Minibinder design against a Desulfobacteraceae ABM domain-containing protein

The target is an ABM domain-containing protein from a Desulfobacteraceae bacterium.

Target sequence: MTVKILIKRQFKDGALKDAHEMLTQARINAMGFKGYISSETLSGCDNPNKVNVLSLWQNKEAWDLYAKSDVRKENENKYANVLENPTEYETFILGMQM

Starting minibinder sequence: SEEERRKKLRRYFIKGDKYAEENGFIPDHYHPIPDEDDDDPSVVLIDRRNGRAIVVKNGKIEVEPIKLV

The two are predicted to dock like this:
């Protein structure tokens, strides 16, 4: 069942160049995994350091394999110092569950 | 192979992202698509603020207006 992941990040002031690099590398890495469909980048209207990503995957298993991969973890670790807090995740299916 | 297809998609995405940076695009949506003949995938970077899409296909870049329906 197709899932959409809300990836929530709060960057420190002055870190948006690093944020761009982090997100770019994350997208490149995700395209190497089966089940990746698309991603959409969102900036907070009143807070440009609040940068969320909506990522669409064919199923939760595909996302879980990517999310726990060394390549994903290494990118999160590389940029941990430019985040106010660790990256947060919320997982959704499309439509209402009946 | 699936591995070679994924490497091609990554290479195309890198090329498209570099093009966007050099030409003042700010993409907000990204996805791969298979080509029309299913022989070679392409990557699309969409810049909704500027109403344009960067399409990387066969290692070449085409800029198209986005079609909103």
């Amino acid at each position: 069942m197709t899932v959409k992941i809300l990836i929530k990040r709060q960057f420190k002031d002055g870190a948006l160049k690093d944020a761009h690099e982090m997100l770019t590398q994350a997208r490149i890495n995700a395209m190497g995994f089966k089940g990746y469909i698309s991603s959409e980048t969102l900036s907070g209207c009143d807070n440009p350091n609040k940068v969320n990503v909506l990522s669409l995957w064919q199923n939760k298993e595909a996302w879980d394999l990517y999310a726990k991969s060394d390549v994903r973890k290494e990118n999160e670790n590389k940029y941990a110092n430019v985040l106010e807090n660790p990256t947060e995740y919320e997982t959704f299916i499309l439509g209402m569950q009946m | 192979s699936e591995e070679e297809r994924r490497k091609k998609l990554r290479r195309y995405f890198i090329k498209g992202d570099k093009y966007a940076e050099e030409n003042g695009f700010i993409p907000d949506h990204y996805h791969p698509i298979p080509d029309e003949d299913d022989d070679d995938p392409s990557v699309v970077l969409i810049d909704r603020r500027n109403g344009r899409a960067i399409v990387v296909k066969n290692g070449k870049i085409e800029v198209e207006p986005i079609k909103l329906v």

All structures and effects described here are computational predictions, and none has been measured experimentally.

1. The candidate carries His29Arg, in the binder's first strand. The predicted effect is strongly positive. The starting design has no reliable placement on the target, whereas this one docks with Arg29 grazing target strand residues Ser38, Ser39 and Glu40. A positive charge may suit the neighbourhood of that glutamate, although such light contact does not explain the size of the gain. The candidate becomes the working design.

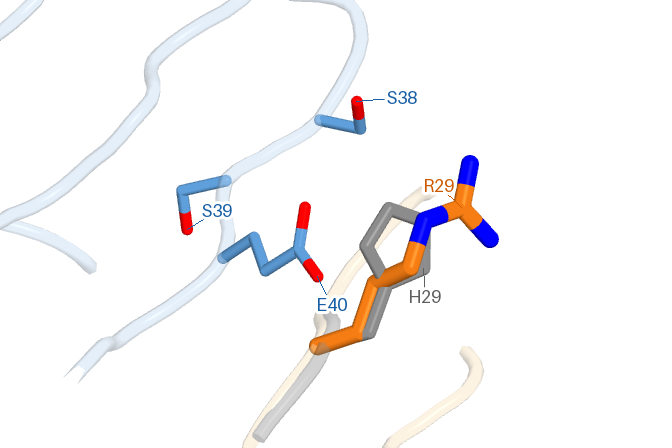
His29Arg beside target Ser38, Ser39 and Glu40, with the old side chain in gray, the new one in orange and target residues in blue. Here and below, any dashes link polar atoms that lie close in one sampled model; the discussion ignores those that don't recur across predictions.

2. Phe13Leu, in the binder's first helix, is combined with Asp28Ser, in its first strand. The modelled interface deteriorates sharply, and no dependable pose remains. In the working design, Phe13 lies against Arg27, Ile28 and Met31 of a target helix, while Asp28 forms a backbone hydrogen bond with target Thr41 and sits near the like charge of target Glu40. Serine would remove that repulsion, so poorer coverage of the helix by leucine is a plausible cause, but the edits are not separated. Both are discarded.

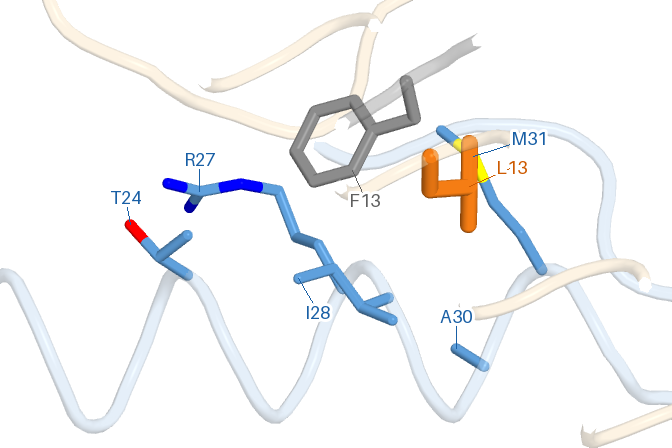
Phe13Leu, overlaid on the earlier design's pose, with target Thr24, Arg27, Ile28, Ala30 and Met31.

3. Together, Arg10Gln in the first helix and Pro32Val in the first strand are predicted to improve binding. Arg10 rests on target Ile28, Met31 and Gly32; Gln10 keeps the Ile28 contact and hydrogen-bonds to that residue's backbone. Val32 retains proline's contact with target Tyr36, adds target Met31 and forms a backbone hydrogen bond with target Ile37. Valine has the backbone NH that proline lacks, which probably extends the pairing between binder and target strands. Binder Arg29 also settles against target Glu40, and binder Asp28 is no longer close to that charge. Either edit could account for the gain, and both enter the working design.

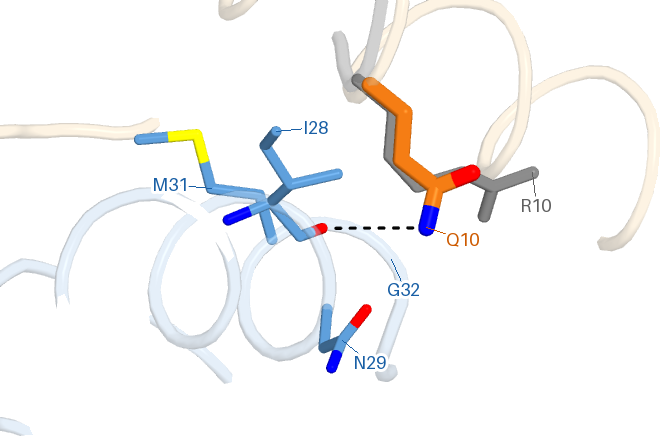
Arg10Gln with target Ile28, Asn29, Met31 and Gly32.

4. Ile14Phe, in the first helix, has a negative predicted effect. Both side chains contact target Ile28, and binder Phe13 now reaches target Thr24, but the hydrogen bond from binder Gln10 to the target backbone disappears. The bulkier ring may shift the helix enough to break it. Ile14 is retained.

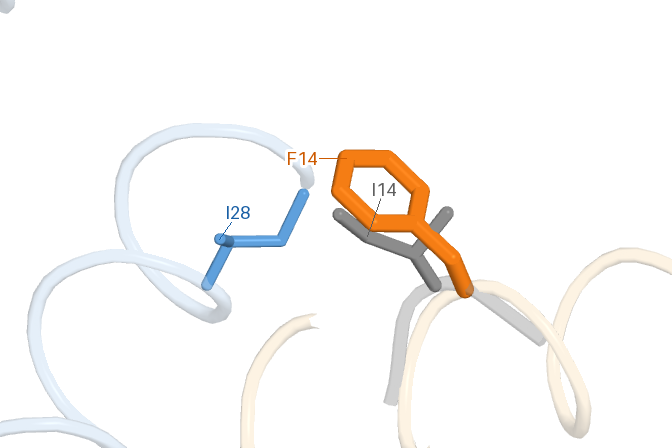
Ile14Phe next to target Ile28.

5. The pair Glu2Gln and Phe13Arg, both in the first helix, is predicted to be severely damaging. The binder no longer adopts a credible pose. Glu2 has only a marginal contact with target Lys34, whereas Phe13 covers target Arg27, Ile28 and Met31. Arginine would bring a positive charge to a largely nonpolar patch beside another arginine, which makes it the likelier cause, although neutralising Glu2 may contribute. Neither edit is kept.

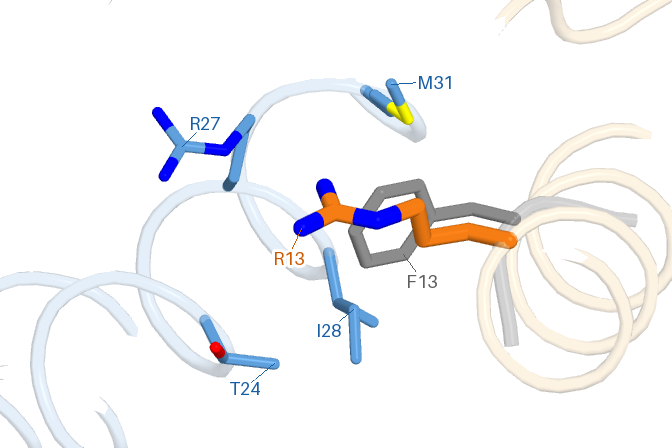
Phe13Arg with target Thr24, Arg27, Ile28 and Met31.

6. With Arg6Phe and Phe13Met, both in the first helix, the modelled interface improves. Arg6 touches only target Gly32, while Phe6 extends over the adjoining loop residues Phe33 and Lys34 as well. A flat ring plausibly suits the surface left open by glycine, and it removes a positive charge near the lysine. Met13 covers the same target residues as Phe13. Elsewhere, binder Gln10 gains contact with target Met31 and binder Asp17 forms a salt bridge with target Arg27, while binder Arg29 loses its packing against target Glu40. The working design takes both edits.

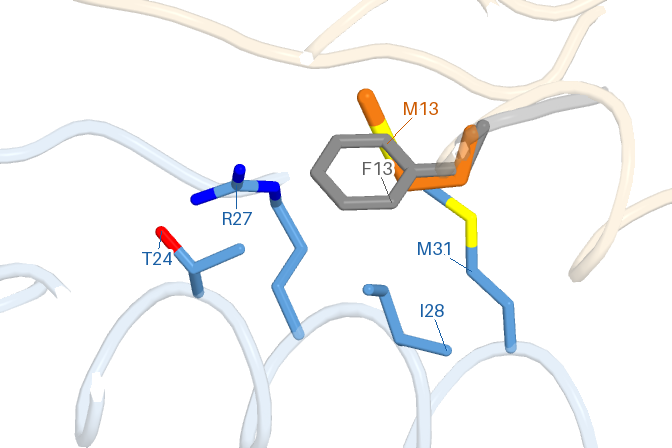
Phe13Met with target Thr24, Arg27, Ile28 and Met31.

7. Tyr30Ser, in the first strand, is predicted to impair binding substantially. The backbone hydrogen bond with target Ser39 survives, and serine adds a hydrogen bond to target Tyr36, but the ring's packing against target Arg27 is gone. The binder helix also rearranges: its Leu9 and Asp17 meet target Met31 and Thr24, respectively, and its Gln10 stops packing against target Ile28. The new contacts apparently cannot replace the aromatic ring, so Tyr30 stays.

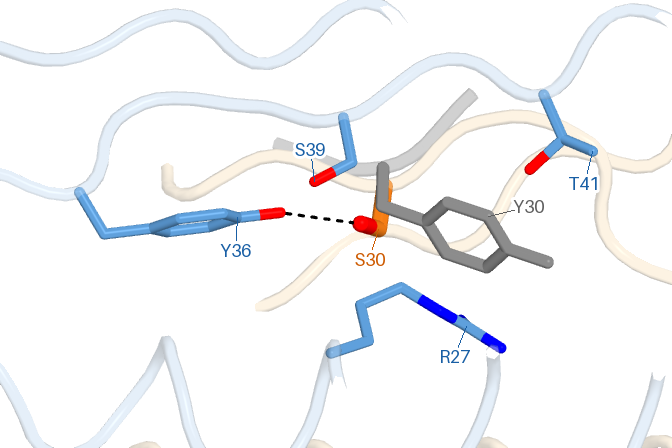
Tyr30Ser with target Arg27, Tyr36, Ser39 and Thr41.

8. Phe6Tyr in the first helix and Arg48Lys in a binder loop are predicted to be tolerated, with essentially no net change. Tyr6 covers target Gly32, Phe33 and Lys34 as phenylalanine does, and Lys48 preserves the salt bridge with target Glu40, which binder Arg29 again contacts. Both edits conserve the chemistry that seems to matter, a ring and a positive charge. The working design is unchanged.

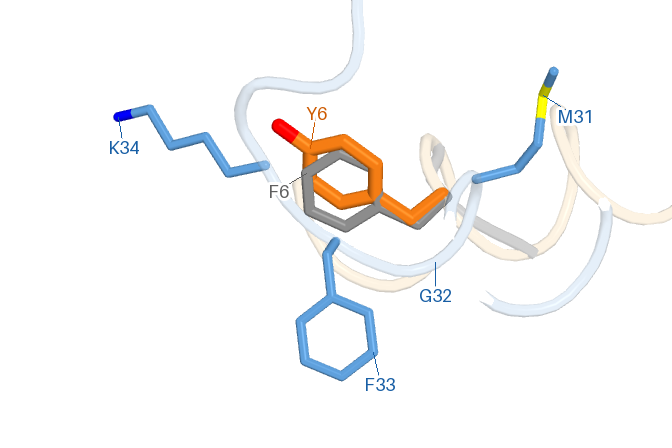
Phe6Tyr with target Met31, Gly32, Phe33 and Lys34.

9. Met13Phe restores the original helix residue, and its predicted effect is neutral. Either side chain lies across target Arg27, Ile28 and Met31. The salt bridge between binder Asp17 and target Arg27 is lost at no evident cost. Because this reversal isolates position 13, it suggests that Arg6Phe supplies most of the gain in candidate 6. Met13 remains in the working design.

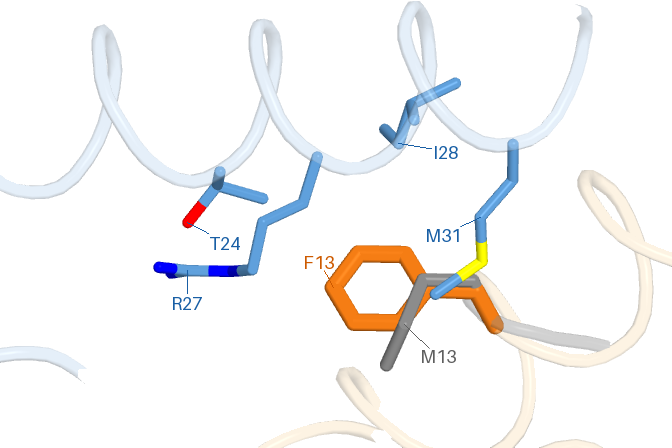
Met13Phe with target Thr24, Arg27, Ile28 and Met31.

10. Gln10Tyr, in the first helix, has a strongly negative predicted effect and leaves the binder without a settled position. Gln10 fits against target Ile28, Met31 and Gly32 and hydrogen-bonds to the Ile28 backbone. A rigid ring is probably too bulky for this spot and unable to reproduce that bond. The edit is dropped.

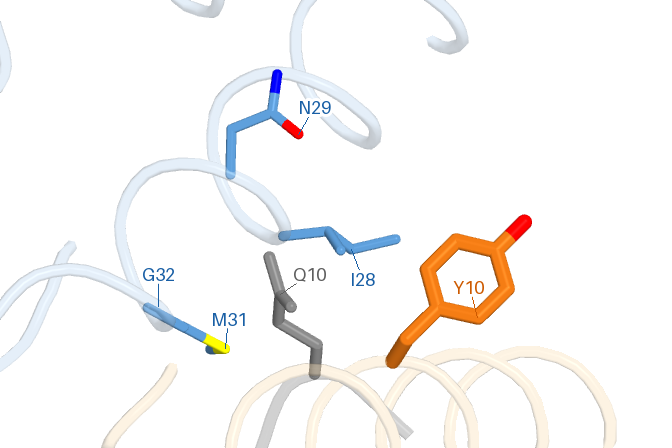
Gln10Tyr with target Ile28, Asn29, Met31 and Gly32.

11. When Gln10Ser in the first helix is paired with Tyr30Arg in the first strand, the modelled interface deteriorates severely. No trustworthy pose is found. Serine is probably too short to make glutamine's contacts with the target helix, and arginine puts a like charge where tyrosine lies against target Arg27. Either could be responsible, and neither is carried forward.

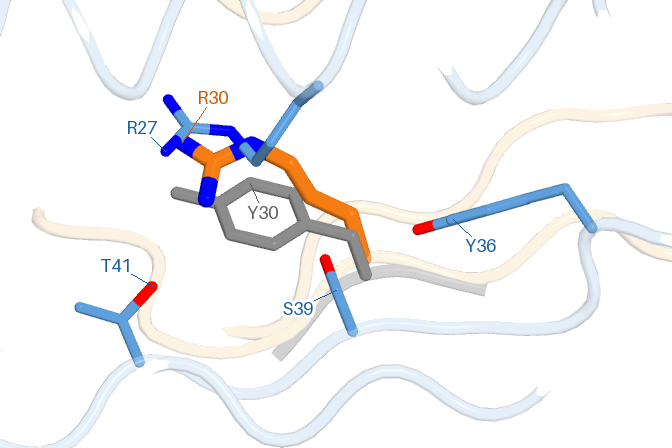
Tyr30Arg with target Arg27, Tyr36, Ser39 and Thr41.

12. Tyr30Leu, at the same strand position, is predicted to be highly damaging, again with no stable placement. Leucine could in principle keep the backbone bond to target Ser39, but it offers target Arg27 neither a flat ring nor a hydroxyl. Taken with the serine and arginine candidates, this suggests that the position needs more than hydrophobicity or length. Tyr30 is kept.

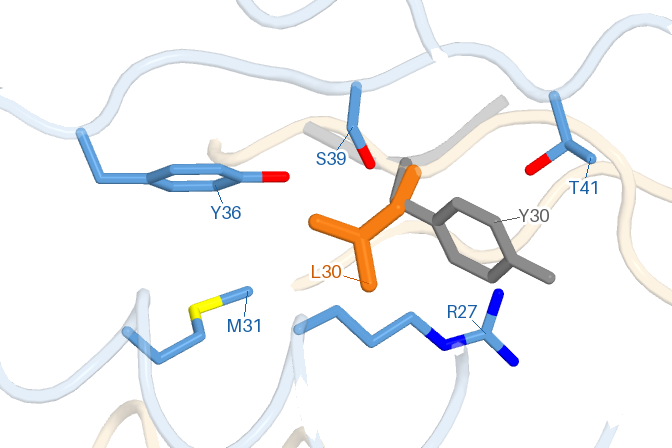
Tyr30Leu with target Arg27, Met31, Tyr36, Ser39 and Thr41.

13. Gly51Ala, in the binder's third strand, is predicted to be advantageous. Neither residue makes persistent contact with the target, and the only interface change is renewed packing of binder Arg29 against target Glu40. Candidate 8 gains that contact without benefit, so the contacts do not explain this result well. Alanine may stiffen the binder's own fold. The edit joins the working design.

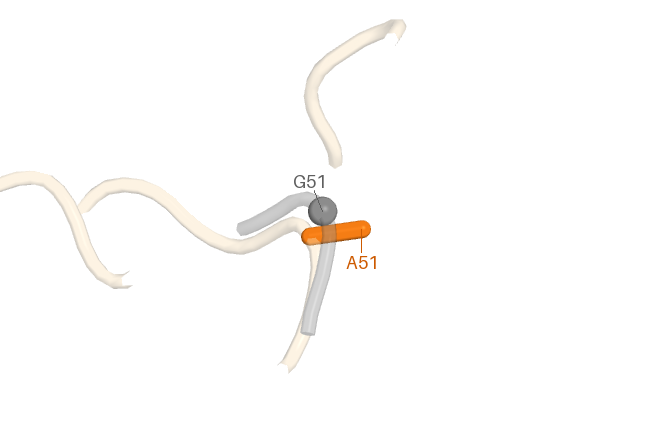
Gly51Ala, with no target residue near enough to be drawn.

14. For Phe6Arg in the first helix together with His31Ile in the first strand, the predicted effect is strongly negative. Arg6 keeps target Gly32 but gives up Phe33 and Lys34, and binder Gln10 loses its hydrogen bond along with its contacts to target Met31 and Gly32. Ile31 touches target Ser38 just as histidine does. Removing the ring at position 6 may loosen the helix, although a contribution from Ile31 cannot be excluded. Both edits are rejected.

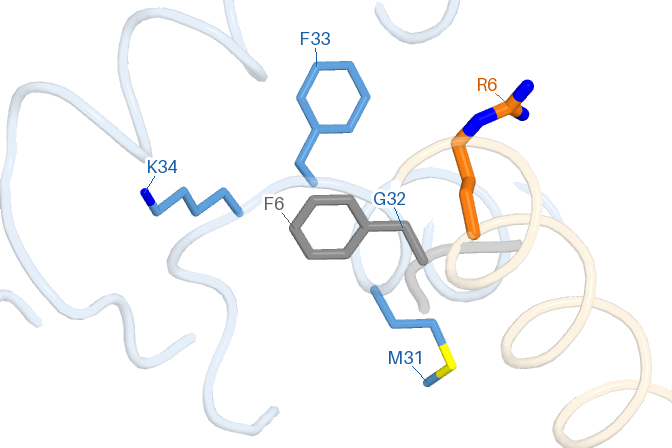
Phe6Arg with target Met31, Gly32, Phe33 and Lys34.

15. Leu9Ile, in the first helix, is predicted to impair binding greatly. Leucine only brushes target Met31, while isoleucine packs against it, so the contacts do not account for the loss. A beta-branched side chain is less favorable in a helix and may disturb the binder's own packing. Leu9 is retained.

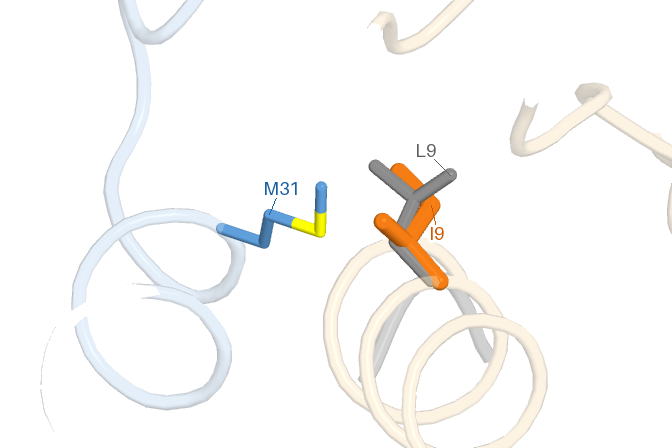
Leu9Ile next to target Met31.

16. With the helix edits Phe6Arg and Leu9Ile combined, the modelled interface deteriorates, though less than with Leu9Ile alone. Ile9 again packs against target Met31. Arg6 loses target Phe33 and Lys34 but stays on Gly32 and hydrogen-bonds to its backbone. Binder Gln10 loses target Met31 and Gly32, and the salt bridge from binder Asp17 to target Arg27 breaks. The new hydrogen bond may offset some damage, but the effects of these edits do not simply add. Neither is adopted.

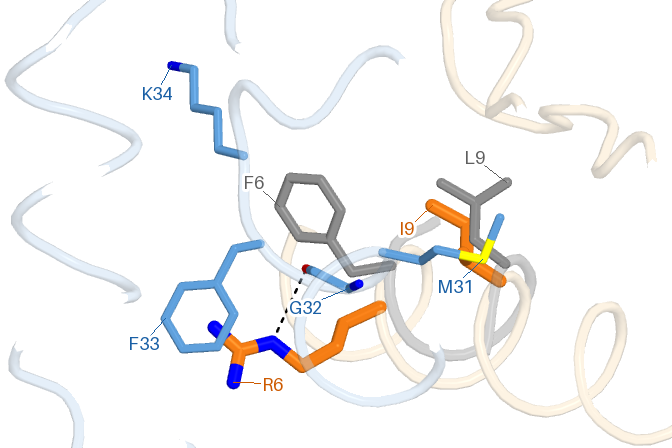
Phe6Arg and Leu9Ile with target Met31, Gly32, Phe33 and Lys34.

The best design overall is candidate 13, which carries Arg6Phe, Arg10Gln, Phe13Met, His29Arg, Pro32Val and Gly51Ala. Its interface is modelled with confidence and is predicted to be far better than that of the starting design.

Final sequence: SEEERFKKLQRYMIKGDKYAEENGFIPDRYHVIPDEDDDDPSVVLIDRRNARAIVVKNGKIEVEPIKLV

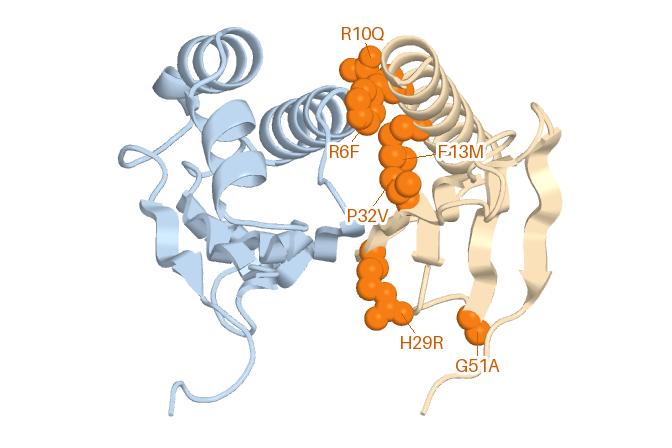
The final complex, with the target in pale blue, the binder in pale orange and side chains that differ from the start as orange spheres.

Against this target, the predictions favor a binder that pairs a strand with the target's strand and lays a helix over the neighbouring target helix and loop. Binder Asp28, Tyr30 and Val32 make backbone hydrogen bonds to target Thr41, Ser39 and Ile37, respectively. Position 30 favors tyrosine, which packs against and hydrogen-bonds to target Arg27. Position 32 is suited by a nonpolar residue with a free backbone NH, whose side chain joins binder Val43 on target Met31. Positive residues at binder positions 29 and 48 complement target Glu40.

On the binder helix, the predictions favor an aromatic ring at position 6 over target Gly32 to Lys34, glutamine at 10 to reach the backbone of target Ile28, methionine or phenylalanine at 13, and isoleucine at 14. Binder Glu2 and Asp17 form salt bridges with target Lys34 and Arg27, although the latter appears dispensable. Away from the interface, alanine is preferred to glycine at binder position 51.

The predictions disfavor rings at binder positions 10 and 14, isoleucine at 9, serine or leucine at 30, and a return to arginine at 6. Serine at 10 or 28, leucine or arginine at 13, arginine at 30, glutamine at 2 and isoleucine at 31 also warrant caution, though each appears only alongside another edit.